# Fitting a helical minibinder to a RelE/ParE family toxin

A phenylalanine offered its aromatic ring at one end of a helical site on the target, a type II toxin-antitoxin system RelE/ParE family toxin from an unclassified Campylobacter. A 70-residue minibinder faced this site with its second and third helices.

Target sequence: MRKITYNSRFESEILGIVEFIARRDGFARAEKLYNEIYAKIAKIPYMPFAYRLDPMANDKNTRDLIYKGFVVPFYISSDKIEILGIYKANLWSGGQNYDMP

Starting binder: DPDEDAVEDVLREAEDLAESAQANGEAGSEEVRREFERLFRRLIRLLRRGSVPGRHEKMQRFFSVYRQLQ

A model of the two together, with the target as the first chain:
């Protein structure tokens, strides 16, 4: 199975999300989300091509894990899966996001 | 490495707080919760500055300490 590597962008972004959740919803919720995200990532190597194509990438090897409104893009190479980042999905129709300029 | 030393200091402070709070019967107090929140914010700022190894392990160590107080 391919090995998982984490881009420094993901490592910084997950910490920001967890800090925000801890402040809003408490430490128990933040810890749960943190562990659940890592657990979902750990499952990617079983069927990496079953995940959706990243709509912002013109690349069939760039896929998204989607969990609880978070998007985790990753890149599939011959020997590894690189976790590229994490951000809150903009799932509402019309292409508008309150957190985007 | 001063950033790694600072992270270790925060983790040790969190562990000392938990041990003291349990010994004094204060594990559920609002003051202890507030101190854990302050330490957590400091930990996050230090880890996000970037070159500290083992971020995931350090996060799990902090969460483990918090769970001791539940």
């Amino acid at each position: 199975m391919r090995k998982i590597t984490y881009n420094s962008r993901f490592e910084s972004e997950i910490l920001g999300i967890v800090e925000f959740i801890a402040r809003r919803d408490g430490f128990a919720r933040a810890e749960k989300l943190y562990n659940e995200i890592y657990a979902k990532i750990a499952k990617i190597p079983y069927m990496p091509f079953a995940y959706r194509l990243d709509p912002m990438a013109n690349d069939k090897n760039t896929r998204d894990l989607i969990y609880k409104g978070f998007v985790v893009p990753f890149y599939i190479s011959s020997d590894k899966i690189e976790i590229l980042g994490i951000y809150k999905a903009n799932l509402w129709s019309g292409g508008q996001n309150y957190d985007m300029p | 490495d001063p950033d790694e030393d600072a992270v270790e200091d925060v983790l040790r402070e969190a562990e000392d707080l938990a041990e003291s709070a349990q010994a004094n019967g204060e594990a559920g107090s609002e003051e202890v919760r507030r101190e854990f929140e302050r330490l957590f914010r400091r930990l996050i700022r230090l880890l996000r500055r970037g070159s500290v190894p083992g971020r995931h392990e350090k996060m799990q160590r902090f969460f483990s300490v918090y769970r001791q107080l539940q």

Every structure and every change in binding described here came from computation, and none was measured experimentally. A script chose the mutations, applying each round to the current lead, the best design up to that point. Mutated residues always belong to the binder.

## Around the target's Leu15

Round 1 made Leu47Ala in helix 2, where the leucine had rested against the target's Leu15. The design ranked lower and was set aside. Alanine only grazed Leu15, so its methyl group was probably too short to maintain the hydrophobic contact.

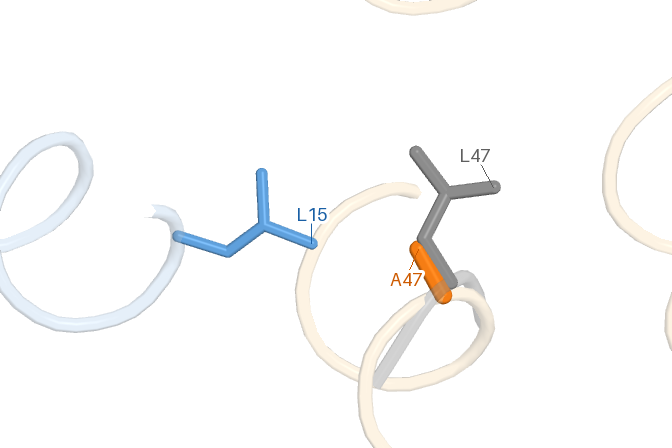
Leu47Ala beside the target's Leu15, with the old side chain gray, the new one orange and target residues blue. Only one of the repeated predictions is pictured each time, with dashes for its possible hydrogen bonds; the text goes by what most predictions agree on, which may be fewer bonds.

In round 2, Arg55Thr replaced a helix 3 arginine that had formed a salt bridge with the target's Glu11. Predicted affinity increased, and this became the current lead. Threonine leaned on the target's Leu15, while binder Arg48 settled against the target's Ser12 and binder Gln60 lost its hydrogen bond to the target's Asn35. The new nonpolar contact may have outweighed the salt bridge, since ion pairs often contribute little when exposed to water.

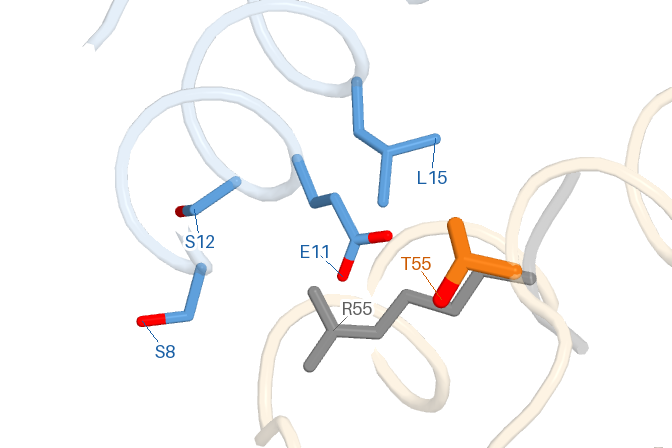
Arg55Thr with the target's Ser8, Glu11, Ser12 and Leu15.

Round 3 introduced Arg48Asp in helix 2. The arginine had hydrogen-bonded to both the side chain and backbone of the target's Ser12, and lay against Ser12 and Leu15. The variant ranked far lower. Aspartate retained only a hydrogen bond to Ser12; it likely lacked the reach for the rest, and it brought negative charge toward a helix bearing several glutamates.

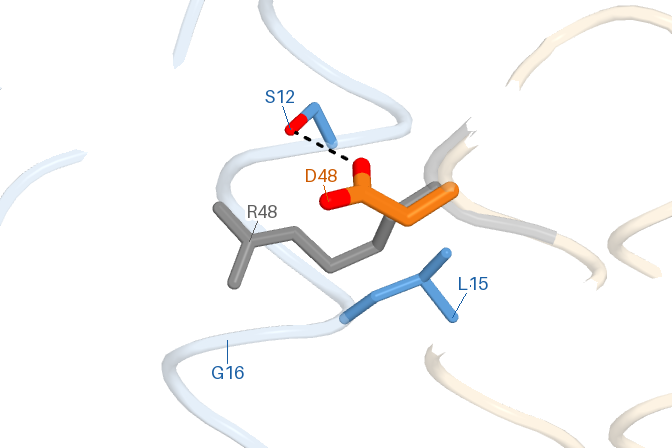
Arg48Asp with the target's Ser12, Leu15 and Gly16.

## Helix 2 and the target's Phe27 patch

Phe40Leu, in round 4, altered a ring that had spanned the target's Val18, Ala22 and Phe27. Predicted affinity decreased sharply. Of those three, leucine reached only Phe27, and a new contact between binder Arg41 and the target's Glu19 did not compensate. Hydrophobicity alone seemed insufficient without the breadth of the ring.

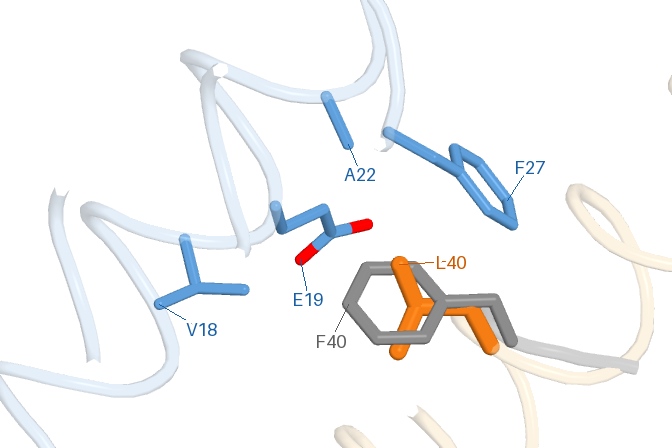
Phe40Leu with the target's Val18, Glu19, Ala22 and Phe27.

Round 5 tried Arg41Gly at a residue that had only brushed the target's Glu19. The ranking hardly moved, and the lead kept its arginine. Glycine was equally marginal to the interface, although binder Gln60 regained its hydrogen bond. The arginine had apparently contributed little overall.

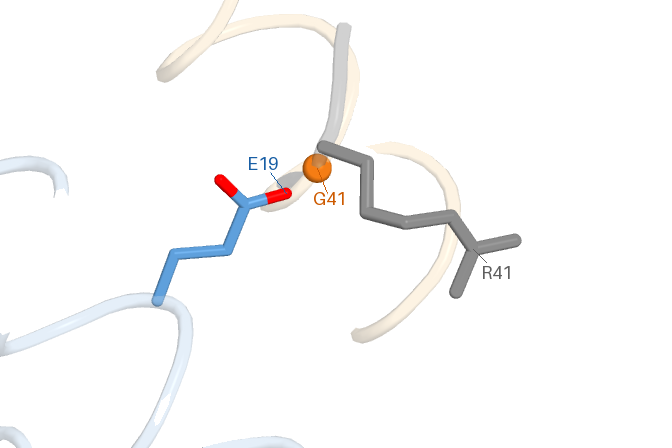
Arg41Gly near the target's Glu19.

Round 6 combined Phe36Tyr/Glu37Asp/Phe40His/Leu47Thr. Binder residues 36, 37 and 40 had all touched the target's Phe27, with Phe40 also covering Val18 and Ala22, while Leu47 now lay just within reach of Leu15. The combination was expected to hurt badly. The binder could not be placed reliably, leaving no contacts to interpret. Added polarity on a hydrophobic face was a plausible cause, but no single mutation could be blamed.

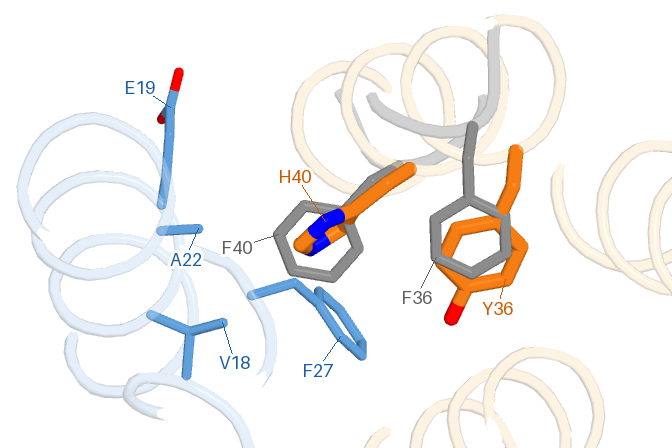
Phe40His/Phe36Tyr with the target's Val18, Glu19, Ala22 and Phe27.

## Helix 3 and the Ser12 end of the site

In round 7, Tyr66Met exchanged a helix 3 ring that had contacted the target's Phe27 and Ala28. Predicted affinity was essentially unchanged, so tyrosine stayed. Methionine held Phe27 but not Ala28, and binder Phe63 picked up the target's Ala30. A flexible nonpolar chain appeared adequate here.

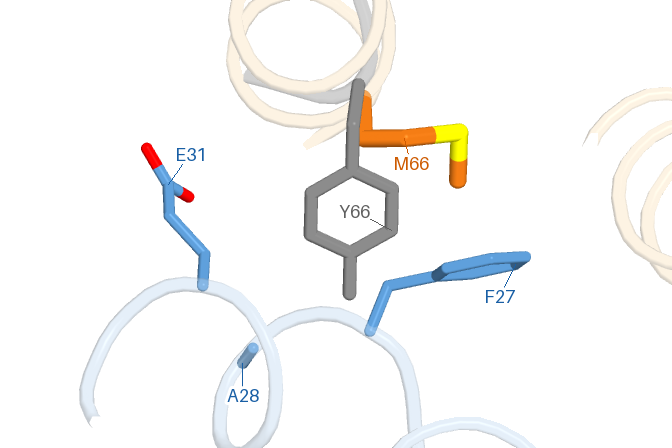
Tyr66Met with the target's Phe27, Ala28 and Glu31.

Round 8 made Phe63Leu, one turn away, where the ring had lain along the target's Glu31 and Tyr34. This design ranked below the lead. Leucine kept both neighbors and even added Phe27, so the contacts did not explain the result. Perhaps a flat ring fitted the surface more closely than a branched chain.

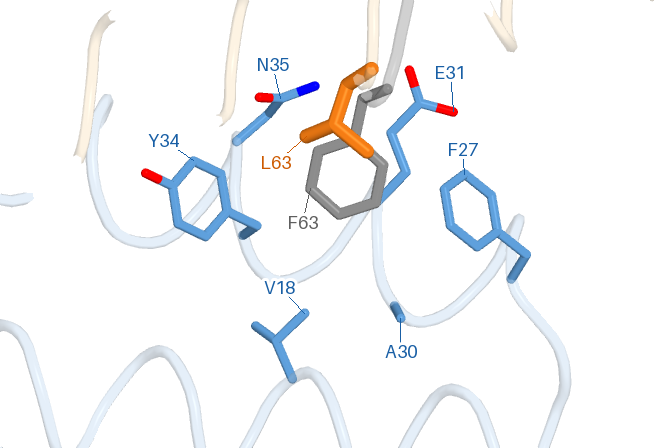
Phe63Leu with the target's Val18, Phe27, Ala30, Glu31, Tyr34 and Asn35.

Arg48Asn, in round 9, again replaced the arginine that gripped the target's Ser12 and touched Leu15. It was expected to hurt binding. Asparagine kept a hydrogen bond to Ser12 but lost the backbone bond and the packing, and binder Phe36 slipped away from the target's Phe27. The penalty was smaller than with aspartate, suggesting that short reach was costly and negative charge added to the cost.

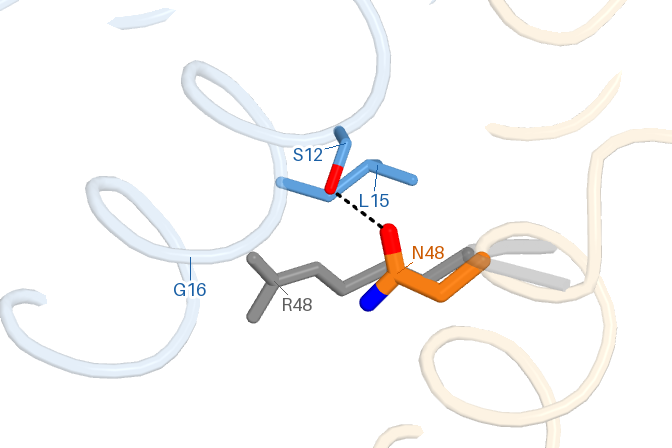
Arg48Asn with the target's Ser12, Leu15 and Gly16.

## The hydrophobic face and its borders

Round 10 brought Glu37Met to helix 2, where the glutamate had sat against the target's Phe27. The design ranked higher and took over as the current lead. Methionine extended across the target's Ala22, Arg23 and Phe27, and binder Gln60 again bonded to the target's Asn35. A long nonpolar chain probably suited this patch because, unlike a carboxylate, it could shed water cheaply.

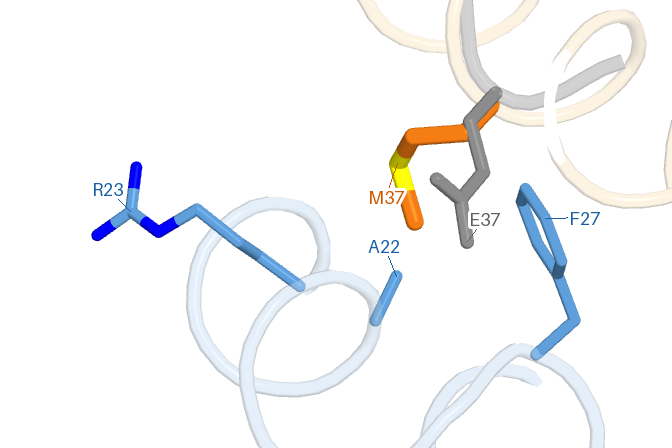
Glu37Met with the target's Ala22, Arg23 and Phe27.

In round 11, Leu47Phe enlarged a side chain that was making only faint contact with the target's Leu15. Predicted affinity decreased. The ring did engage Leu15 more fully, so lost contact was not the explanation. With alanine also disfavored, the position seemed to prefer leucine's size and shape.

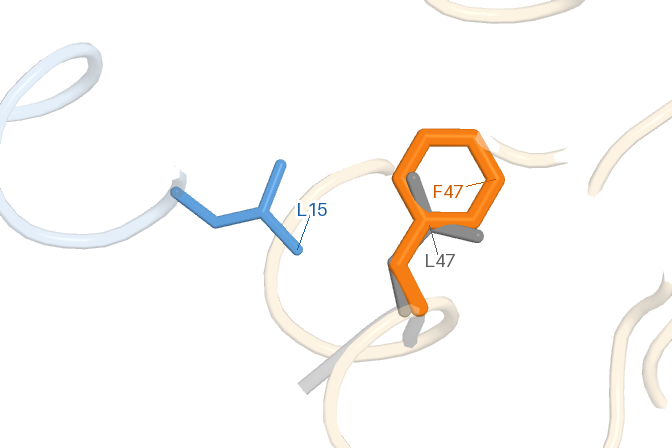
Leu47Phe beside the target's Leu15.

Round 12 applied Ile44Val/Leu47Ile/Phe63Tyr/Arg67Ile across both helices. Ile44 had touched the target's Leu15 and Glu19, Leu47 had skimmed Leu15, Phe63 had covered Val18, Ala30, Glu31 and Tyr34, and Arg67 had paired with Glu31. The result ranked far below the lead. Val44 and Ile47 still met the target, but Tyr63 contacted only Phe27 and Glu31, Ile67 found no lasting partner, and binder Met37 lost Phe27. The displaced ring and missing salt bridge were both suspects, though their effects could not be separated.

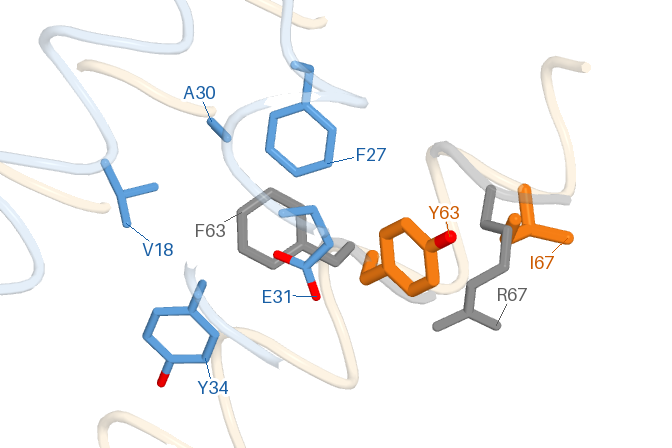
Phe63Tyr/Arg67Ile with the target's Val18, Phe27, Ala30, Glu31 and Tyr34.

## The charged rim at Glu11, Glu19 and Arg23

Round 13 tested Arg41Gln. In the current lead, this arginine stood close to the like-charged Arg23 of the target. The mutation was expected to help and was carried forward. Glutamine removed that repulsion and lay against the target's Glu19. Since glycine had made no difference in an earlier lead, the benefit may have required a side chain touching Glu19 as well as the loss of positive charge.

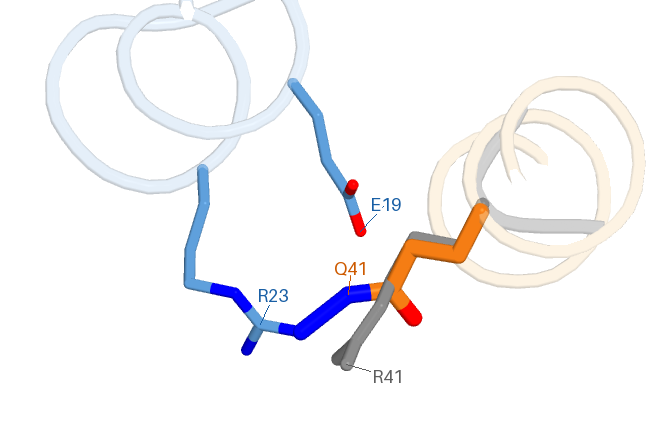
Arg41Gln with the target's Glu19 and Arg23.

Round 14 joined Gln41Glu/Arg45Ala/Thr55Glu/Tyr66Trp. Residues 41, 55 and 66 had contacted the target's Glu19, Leu15 and Phe27 respectively, while Arg45 had no regular partner. Predicted affinity rose, and all four entered the lead. Glu41 formed a salt bridge with the target's Arg23 while still touching Glu19, Glu55 lay against Glu11 and Leu15, and Trp66 stayed on Phe27. Ala45 remained uninvolved, and binder Leu47 closed in on Leu15. The salt bridge and packing may have offset placing both glutamates near like charges, but the credit belonged to the set.

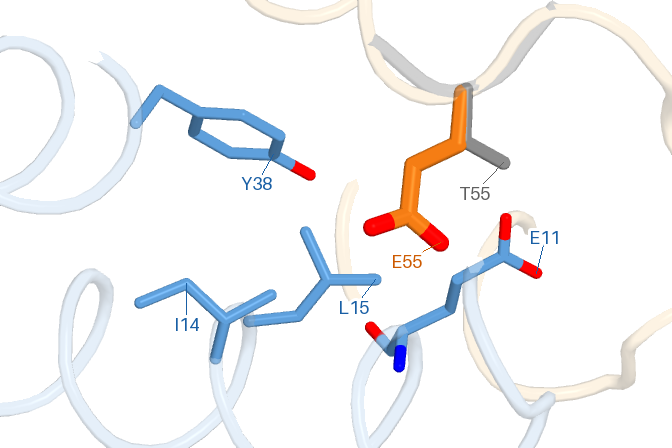
Thr55Glu with the target's Glu11, Ile14, Leu15 and Tyr38.

## Along helix 2, from Ala22 to Ser12

Met37Gln, in round 15, replaced the methionine lying across the target's Ala22, Arg23 and Phe27. The variant ranked lower. Glutamine retained Arg23 and Phe27 but missed Ala22, just as glutamate had. Because the three side chains are similar in length, methionine's nonpolar tip was the likely advantage.

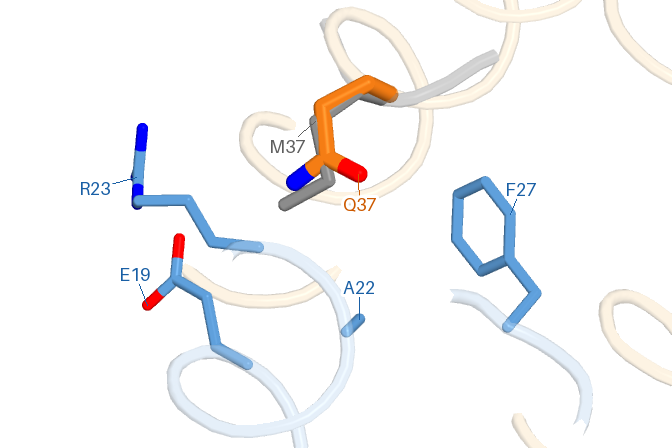
Met37Gln with the target's Glu19, Ala22, Arg23 and Phe27.

Round 16 made Ile44Thr/Leu47Tyr/Gln60Val/Arg67Lys. Ile44 had contacted the target's Leu15 and Glu19, Leu47 had met Leu15, Gln60 had hydrogen-bonded to Asn35, and Arg67 had both rested on and paired with Glu31. Predicted affinity fell steeply. Thr44 and Tyr47 touched only Leu15, Val60 lost Asn35 and scarcely reached Tyr34, and Lys67 kept just the salt bridge. Binder His56 also lost its hydrogen bond to the target's Tyr34. Several losses probably added up, with none isolated.

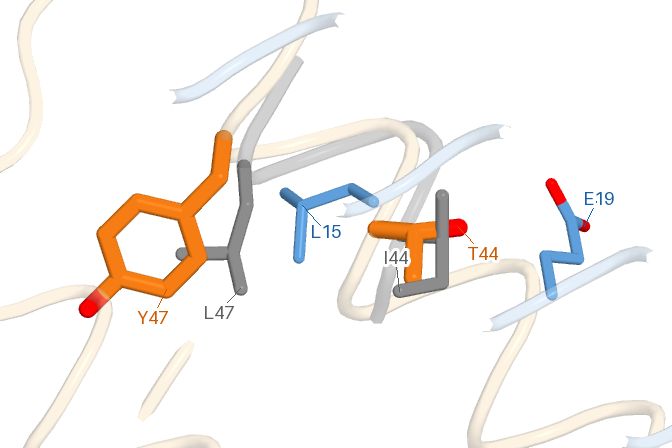
Ile44Thr/Leu47Tyr with the target's Leu15 and Glu19.

In round 17, Arg48Thr removed the arginine that bonded to the target's Ser12 and reached over Leu15. It was expected to hurt, and the lead was retained. Threonine made only glancing contact with either residue and lost the hydrogen bonds, while binder Glu41 came away from the target's Glu19. Like aspartate and asparagine, it seemed too short for the task.

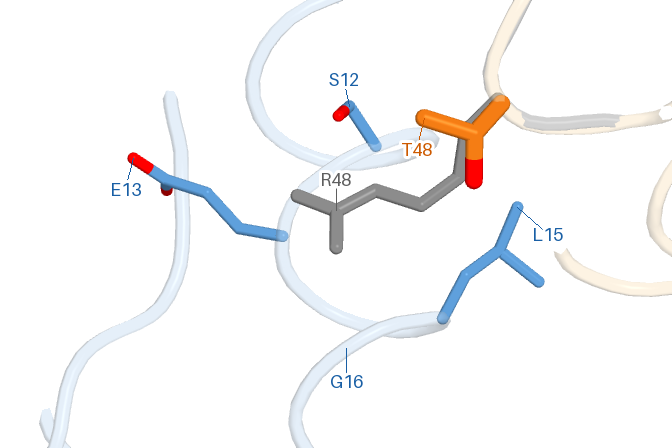
Arg48Thr with the target's Ser12, Glu13, Leu15 and Gly16.

## What this target wants from a binder

The best design emerged from round 14 and differed from the start by Glu37Met/Arg41Glu/Arg45Ala/Arg55Glu/Tyr66Trp. It ranked far higher than the starting binder, with a confidently predicted interface.

Final binder: DPDEDAVEDVLREAEDLAESAQANGEAGSEEVRREFMRLFERLIALLRRGSVPGEHEKMQRFFSVWRQLQ

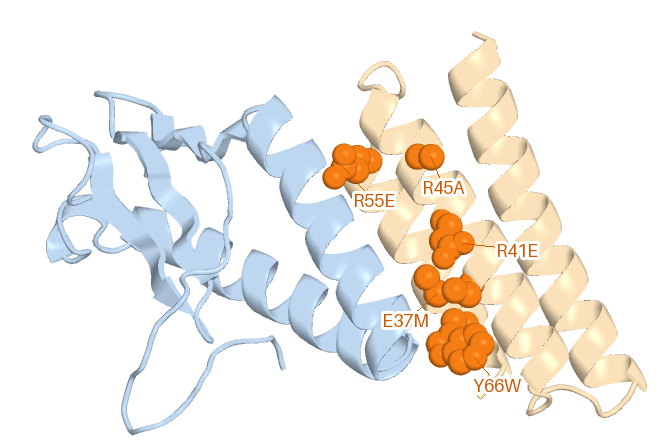
The final complex, with the target pale blue, the binder pale orange and side chains that differ from the start as orange spheres.

The predictions favored a broad nonpolar cover around the target's Phe27, with phenylalanine at binder position 40 and methionine at 37, flanked by Phe36, Phe62 and a large side chain at 66. Binder Phe63 was preferred against the target's Glu31 and Tyr34. Around the target's Leu15, they favored leucine at 47 and some contact from 55, alongside the binder's Ile44 and Met59.

Among polar positions, the clearest preference was for the long arginine at 48, bonding to the target's Ser12. Position 41 favored glutamine over arginine and accepted glutamate opposite the target's Arg23. The binder's His56, Gln60 and Arg67 paired with the target's Tyr34, Asn35 and Glu31, though none was tested alone.

The predictions argued against trading the rings at 40 or 63 for leucine, making 37 polar, shrinking or enlarging 47, and placing a short side chain, especially an acidic one, at 48.